# Nanobody mutants against a Nitrosomonas LprI-like protein

The target is the lysozyme inhibitor LprI-like N-terminal domain-containing protein from Nitrosomonas.

Target sequence: MQRTAYKYLLVFLFGSIGLSLSSLTYAQNPEMERYQAALIELKNTQKQLVEKLTDEDKENFITSQRHWNRFKNSDCLNLGVNPLYCLESRTKERIQHLKDFLKNLSTEKST

Starting nanobody (VHH), numbered sequentially rather than by an antibody scheme: QVQLVESGGGLVQPGGSLRLSCAASGFYFSYFEMNWVRQPPGKGLEWVSGIGPLGSPTTYADSVEGRFTIIRDNDKKMVYLQMTSLKTEDTAVYYCAREVIYIGGRILDASDVEGQGTQVTVSS

Predicted starting complex, target first:
Amino acid sequence: MQRTAYKYLLVFLFGSIGLSLSSLTYAQNPEMERYQAALIELKNTQKQLVEKLTDEDKENFITSQRHWNRFKNSDCLNLGVNPLYCLESRTKERIQHLKDFLKNLSTEKST
Amino acid sequence: QVQLVESGGGLVQPGGSLRLSCAASGFYFSYFEMNWVRQPPGKGLEWVSGIGPLGSPTTYADSVEGRFTIIRDNDKKMVYLQMTSLKTEDTAVYYCAREVIYIGGRILDASDVEGQGTQVTVSS
């Protein structure tokens, strides 16, 4: 089974016209790769958080996330010197903030 | 300045196929994930599919997985949605969008939808 799956995976990599060329272009943009990896981690963190939120807390999270997206884009794309680094750094900070919030939910304290 | 222009909608019978297109301009297209969202008649916006800045990963709502394929072309600043095996439940106005916020497939911030959309109607 694994060897059959590996064989089919290799066919996808070499048989796809766009995939091979896209893979080479992909490797030429390490800053984009780091930003995309941060985006994926953010999406996963959001999913974990949302699964534990009450309906009221979901609305608060949505509002916070909307404002954060708009601020990040305004700062990084309009005022940033290095937009991709800015986007990656802000996304990593957001991930940590959401993880800290998730940890605080386990204490069952609200203010 | 930011523009997202959707096209390719139409009237098809159940089981039919359509390809939607989204032409983007006025922003750094390759820096953004892109998404398709839809608004069924009399309902709110729901998320359909997403694609990362580099053409991966691709993600799909459970209701469309296996039937729809999202593709992007960063050189042409285009996003596409190839739809097959269409059902009457797929009837909606379809929009492309950059970053979206959704819970359980429902879009919770309509202000991130910037285009006019394209109507897809699946009817016998």

All complexes here are modeled, and every binding outcome is a prediction rather than a measurement.

## The flanks of CDR3

S111M replaces a binder serine that hydrogen bonds to target R70. The predicted effect of S111M on binding is negative, so the starting design remains the parent sequence. The methionine only grazes target N69, R70 and N73. Binder E99 gains a hydrogen bond to target N69, while binder Y31 loses target L87. The mutant probably gives up a useful polar contact without finding anywhere to bury its greasy side chain.

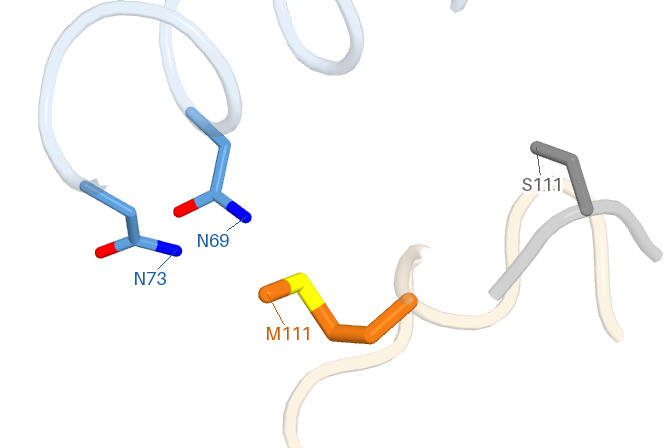
S111M near target N69 and N73, with the old binder laid onto the new pose, the old side chain gray, the new one orange and target residues blue. In every panel, a dashed line is a polar contact in that particular model; the description keeps to bonds found in a majority of the models.

V100W enlarges a binder valine that just brushes target K43. Looking at V100W, the computed binding verdict is unfavorable, and valine stays. Tryptophan engages K43 no more closely, and binder E99 again picks up a hydrogen bond to target N69. These contacts do not explain the decline.

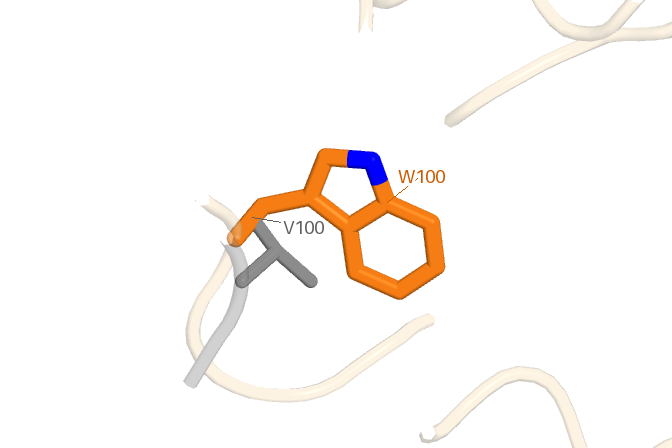
V100W, with no target residue close enough to be drawn.

## CDR2 and CDR1 around target M32 and Q36

P53F changes a binder proline that rests against target M32, Q36 and L39. With P53F, this binder is predicted to grip the target about the same, and the mutation is not kept. Phenylalanine holds those contacts, adds target Y35 and makes a backbone hydrogen bond to Q36. The pose shifts, bringing gains such as binder Y28 against target L77, but binder L54 loses Q36 and binder I101 loses target R66. The gains and losses plausibly cancel.

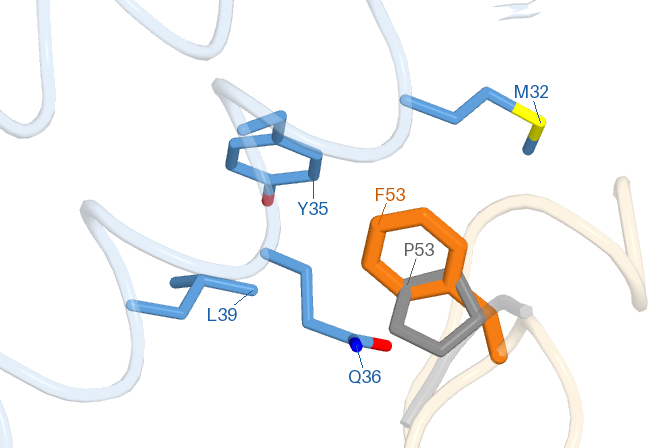
P53F with target M32, Y35, Q36 and L39.

S56R replaces a binder serine whose backbone hydrogen bonds to target Q36. The predicted verdict on the S56R mutant is an improved binder, and it becomes the parent sequence. Arginine keeps the backbone bond and forms a salt bridge with target E33, while binder Y28 settles against target L77. Its long side chain and flat tip may fit this surface better than a small serine, though this mutant cannot separate shape from charge.

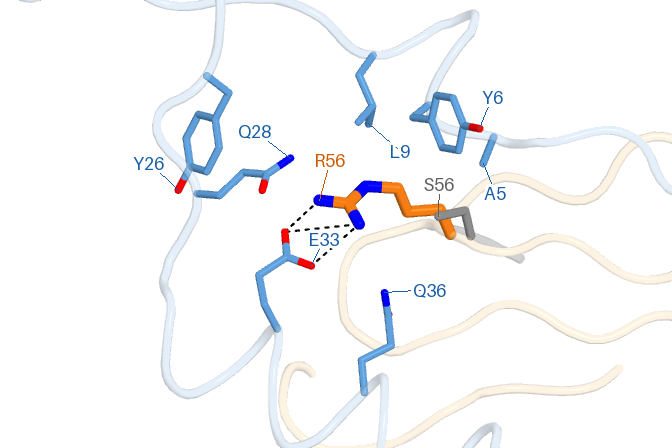
S56R with nearby target residues, including Y26, Q28, E33 and Q36.

L54Y alters a binder leucine that lies against target M32, E33 and Q36, with a backbone hydrogen bond to Q36. With L54Y in place, the binder is predicted to fall far below the parent sequence, so leucine stays. The mutant cannot be placed reliably on the target, leaving its contacts unknown. One possibility is that a longer, rigid, hydroxyl-tipped side chain cannot fit where leucine nestles.

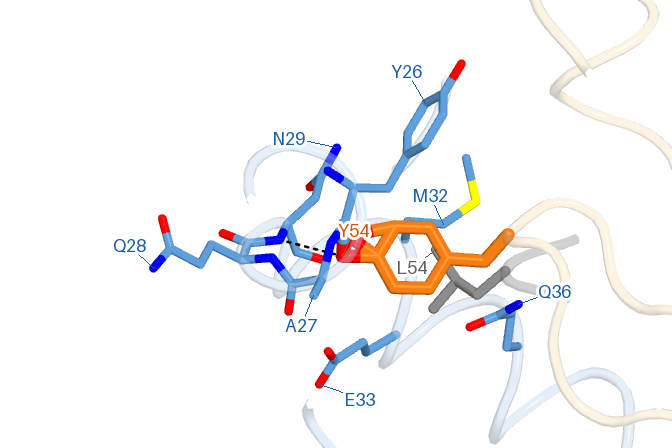
L54Y with nearby target residues, including N29, M32, E33 and Q36.

Y31S shrinks a binder tyrosine that touches target M32, L77, L84 and L87. What is modeled here is Y31S, and it appears to impair binding severely, so tyrosine is retained. No trustworthy bound arrangement emerges. The methionine and leucines form a hydrophobic patch, and serine is probably too small and polar to cover it as the ring does.

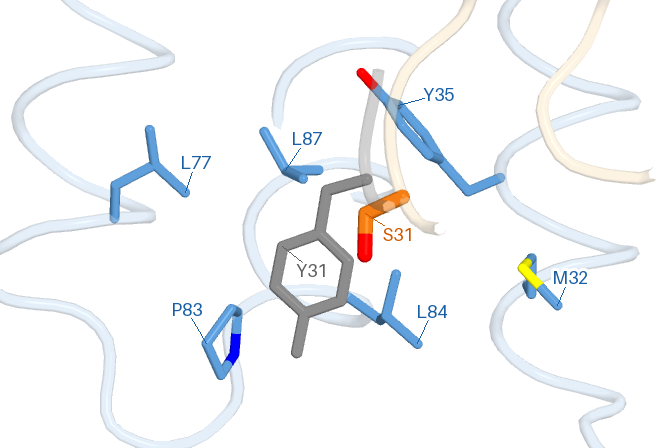
Y31S with target M32, Y35, L77, P83, L84 and L87.

## CDR3 along target V50 to R66

I103Y puts an aromatic ring in place of a binder isoleucine that contacts target V50. The predicted effect of I103Y on binding is neutral, and the parent sequence is unchanged. Tyrosine stays on V50 and also reaches target E51. There seems to be room for a larger residue here, but little reward for filling it.

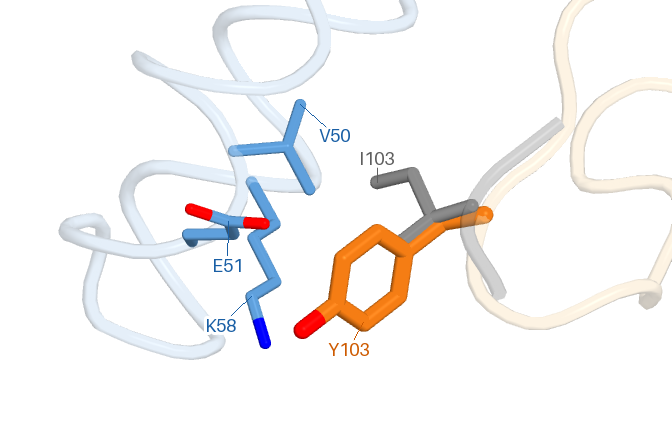
I103Y with target V50, E51 and K58.

D109Y replaces a binder aspartate that sits against target I62 and R66 and forms a salt bridge with R66. Looking at D109Y, the computed verdict is favorable, and the parent sequence now carries S56R/D109Y. Tyrosine contacts both residues without the salt bridge. The pose shifts, pressing binder E33 against target K43 and binder I103 against target E51, while binder E99 loses its salt bridge to target K72 and hydrogen bond to target N73. A broad ring can cover both an isoleucine and an arginine, and that packing, with the new pose, likely outweighs the lost polar contacts.

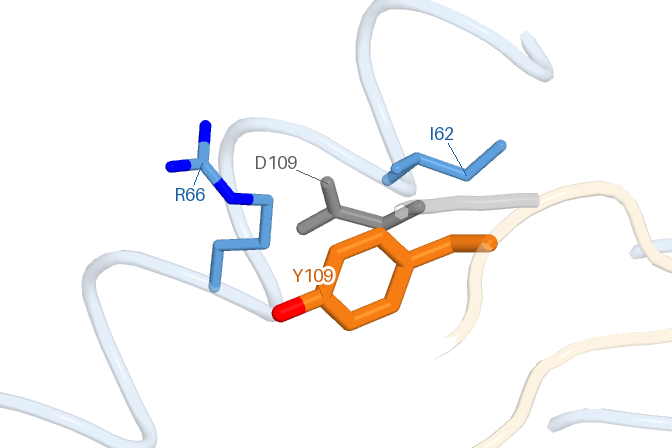
D109Y with target I62 and R66.

## The target helices bearing Q36 and R66

R56K keeps the positive charge of a binder arginine that pairs with target E33 and bonds through its backbone to target Q36. With R56K, this binder is expected to grip the target worse, so arginine stays. The backbone bond survives, but the salt bridge does not. Charge alone is apparently insufficient, and the slender lysine may be a poor substitute for arginine's broad, flat end.

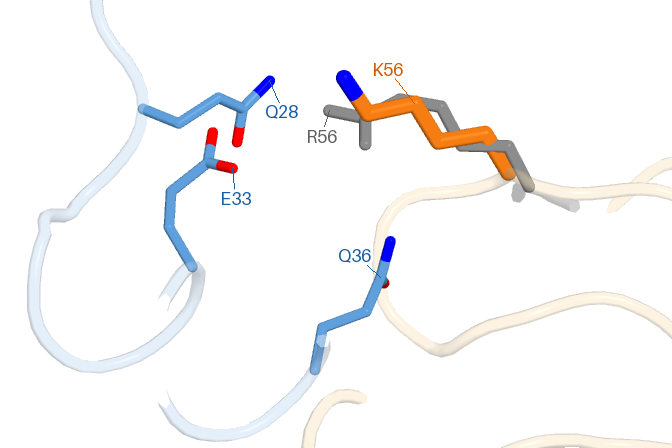
R56K with target Q28, E33 and Q36.

Y109S removes the binder ring that covers target I62 and R66. The Y109S mutant is predicted to be an impaired binder and is set aside. Serine hydrogen bonds to R66 but no longer packs against either residue. Binder E99 regains target K72 and N73, while the packing of binder E33 on target K43 and binder I103 on target E51 disappears. The polar contacts seem to be worth less than the packing that comes with tyrosine.

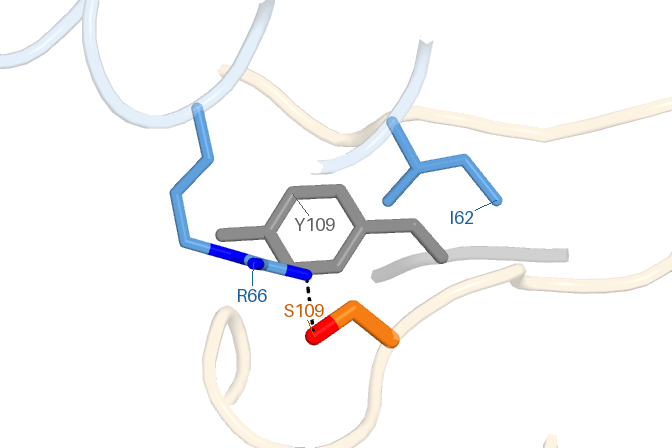
Y109S with target I62 and R66.

P57I exchanges a binder proline that leans on target I40. With P57I in place, the modeled binder underperforms the parent sequence by a wide margin, and proline stays. Isoleucine touches both I40 and target Q36, but the pose shifts and binder R56 loses its backbone hydrogen bond to Q36. Proline restricts the backbone, so it may be holding the loop in the shape that this bond requires.

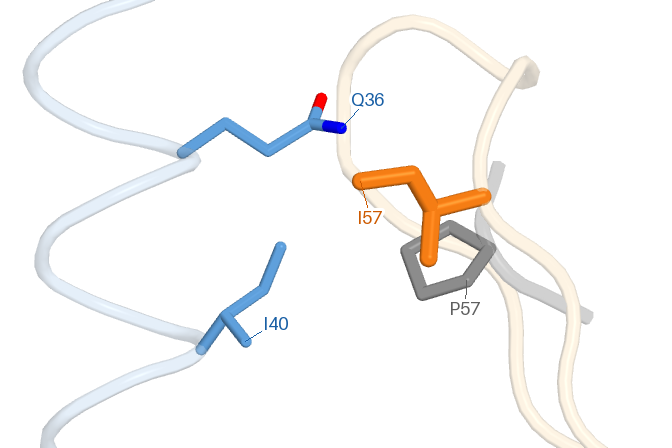
P57I with target Q36 and I40.

P53E introduces a charge at the binder proline that now contacts target Q36 and L39. As modeled, P53E appears to weaken binding greatly, and it is not carried forward. Glutamate touches target M32 and hydrogen bonds to Q36, but it leaves L39, and binder L54 loses its backbone bond to Q36. Since phenylalanine is tolerated, the likely problem is a charged group on a largely nonpolar surface, rather than size.

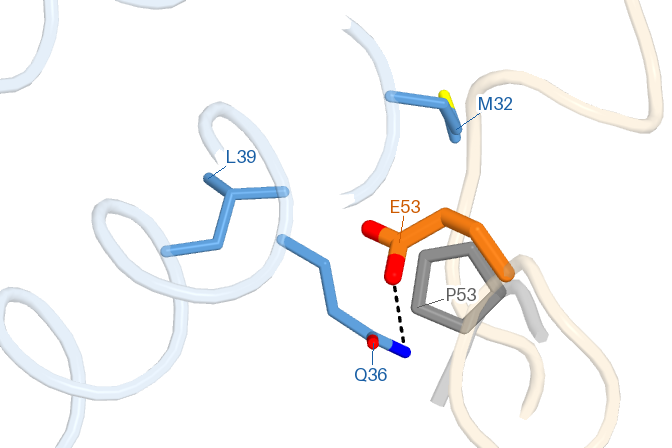
P53E with target M32, Q36 and L39.

Y109E puts an acid back where the binder tyrosine lies over target I62 and R66. The computed effect of Y109E on binding is negative, so tyrosine remains. Glutamate contacts R66 and forms a salt bridge with it, but misses I62. In the shifted pose, binder E99 recovers target K72 and N73 and binder I101 meets R66, while binder E33 and I103 lose their packing on target K43 and E51. Even a complementary charge apparently cannot replace the ring.

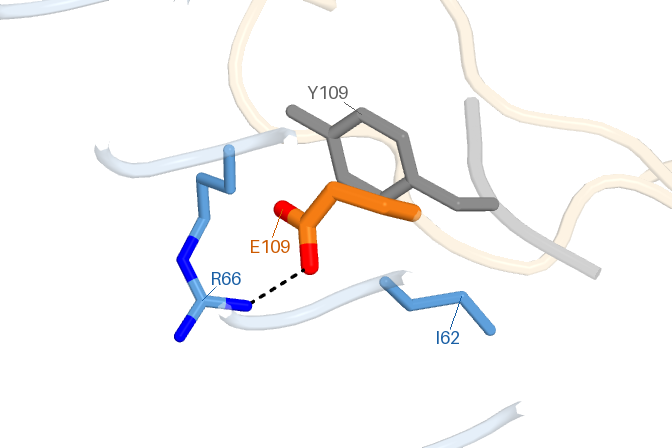
Y109E with target I62 and R66.

Y109R places a positive charge at the same binder position, where tyrosine touches target I62 and R66. Looking at Y109R, the predicted verdict is unfavorable, and the parent sequence stands. Arginine forms a salt bridge with target E59 and a hydrogen bond to target T63, but leaves I62 and lies against the like-charged R66. Binder E99 regains its polar partners, binder I103 trades target E51 for I62, and binder E33 loses its packing on target K43. Repulsion may contribute, but the missing ring is what this mutant shares with serine and glutamate.

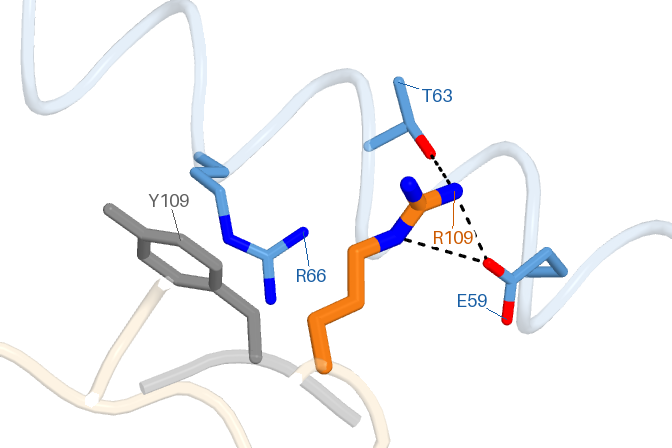
Y109R with target E59, T63 and R66, the old binder laid onto the new pose.

I103F changes the binder isoleucine that now touches target V50 and E51. With I103F, this binder is predicted to hold the target about as well as before, and isoleucine is kept. Phenylalanine meets the same residues. Together with the tyrosine mutant, this suggests a site that accepts bulky side chains without preferring a ring.

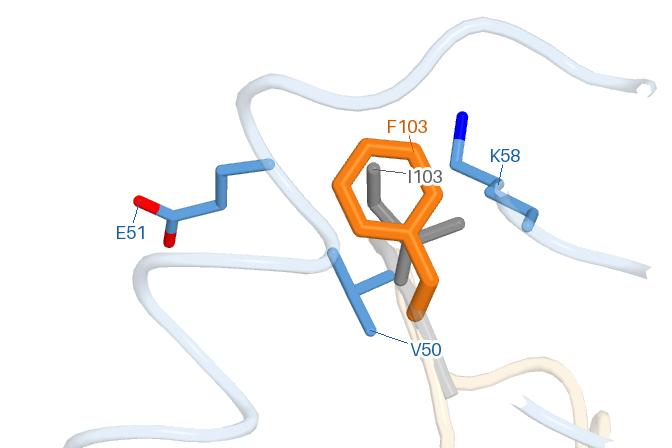
I103F with target V50, E51 and K58.

## CDR2 along target E33 to I40

G52L adds a side chain to a binder glycine that scarcely reaches target Q36. The computed verdict on the G52L mutant is an improved binder, and the parent sequence becomes G52L/S56R/D109Y. Leucine packs against target Q36 and I40, while binder P57 gives up its contact with I40. The leucine probably fills space that glycine leaves empty, burying more nonpolar surface on the helix.

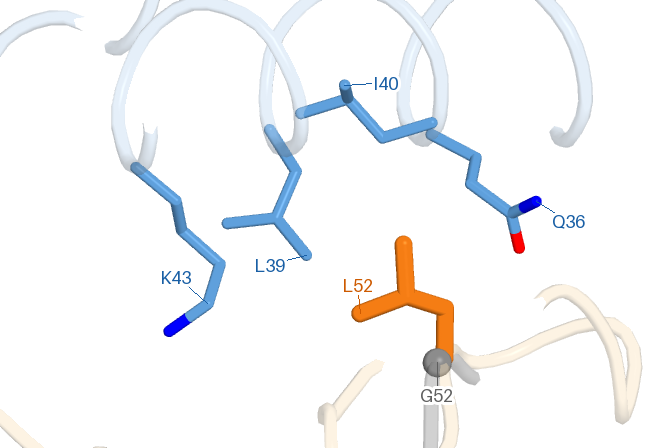
G52L with target Q36, L39, I40 and K43.

P53N substitutes a polar amide for the binder proline resting on target Q36 and L39. With P53N in place, the binder is predicted to do far worse than the parent sequence, which keeps its proline. Asparagine contacts only target M32, and binder E99 regains its salt bridge to target K72. Asparagine and glutamate both lose L39, whereas proline and phenylalanine keep it, so this position likely needs a nonpolar surface.

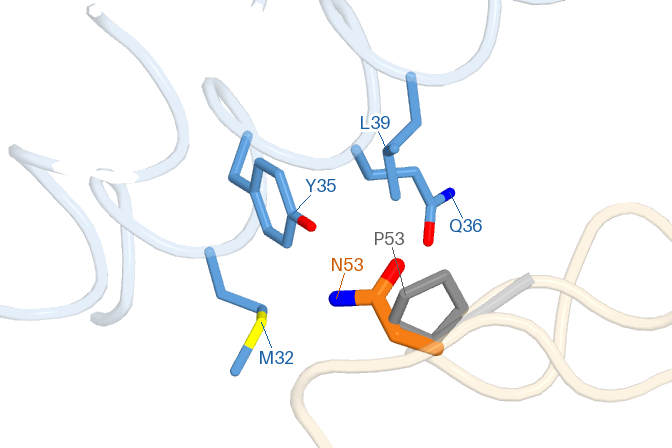
P53N with target M32, Y35, Q36 and L39.

R56Y replaces the binder arginine that makes a salt bridge with target E33 and a backbone bond to target Q36. In the model, R56Y appears to leave binding essentially unaffected, and arginine is retained. Tyrosine keeps the backbone bond without the salt bridge. Binder P57 returns to target I40, and binder I101 loses target I62. The salt bridge therefore seems dispensable. Arginine and tyrosine share a large, flat group that serine and lysine lack, although the contacts do not establish this as the cause.

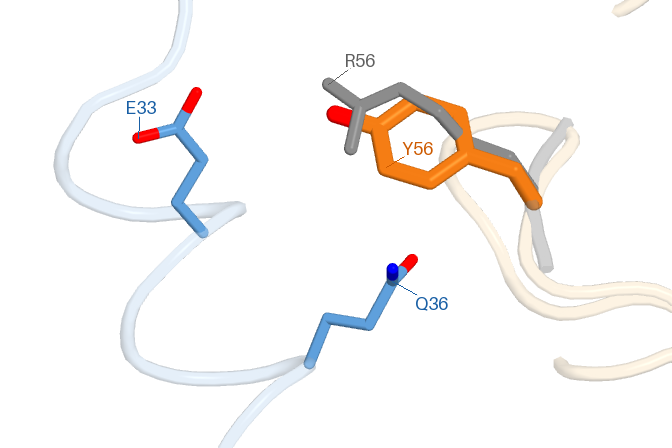
R56Y with target E33 and Q36.

## The whole interface

The best design overall is G52L/S56R/D109Y. It is predicted to bind far better than the starting nanobody, and its interface is modeled with confidence.

Final sequence: QVQLVESGGGLVQPGGSLRLSCAASGFYFSYFEMNWVRQPPGKGLEWVSGILPLGRPTTYADSVEGRFTIIRDNDKKMVYLQMTSLKTEDTAVYYCAREVIYIGGRILYASDVEGQGTQVTVSS

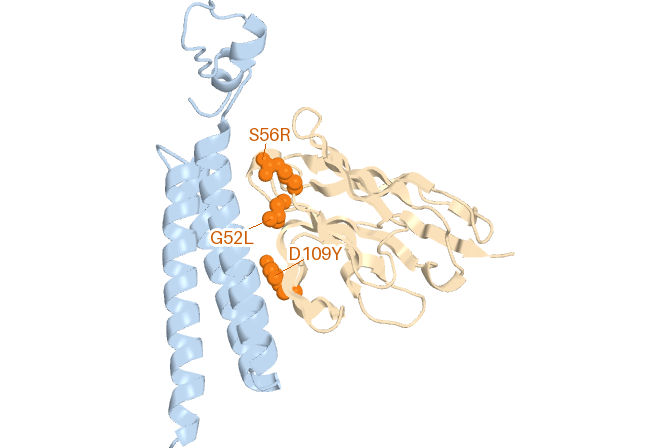
The final complex, with the target pale blue, the binder pale orange and the side chains that differ from the start as orange spheres.

The predictions favor a binder that covers the nonpolar patches on this target's helices. In CDR1, that means a large ring at binder Y31 over target M32, L77, L84 and L87, with binder Y28 and F32 also meeting L77. Nearby, binder E33 pairs with target K43, though no mutant tests it.

Around target Q36, they favor a closely fitting CDR2: leucine at binder positions 52 and 54, a nonpolar residue at 53, arginine or tyrosine at 56, and proline at 57. The backbones of 54 and 56 hydrogen bond to Q36.

In CDR3, they favor tyrosine at binder position 109, across target I62 and R66, over every charged or small polar residue tried. Binder I101 and L108 also contact I62, while position 103 accepts isoleucine, phenylalanine or tyrosine.

The predictions disfavor serine at binder position 31, polar residues at 53, tyrosine at 54, lysine at 56 and isoleucine at 57. They also disfavor added bulk at 100 and 111, where larger side chains find almost nothing to pack against. A new salt bridge or hydrogen bond is no guarantee of better predicted binding here, especially when it costs nonpolar packing.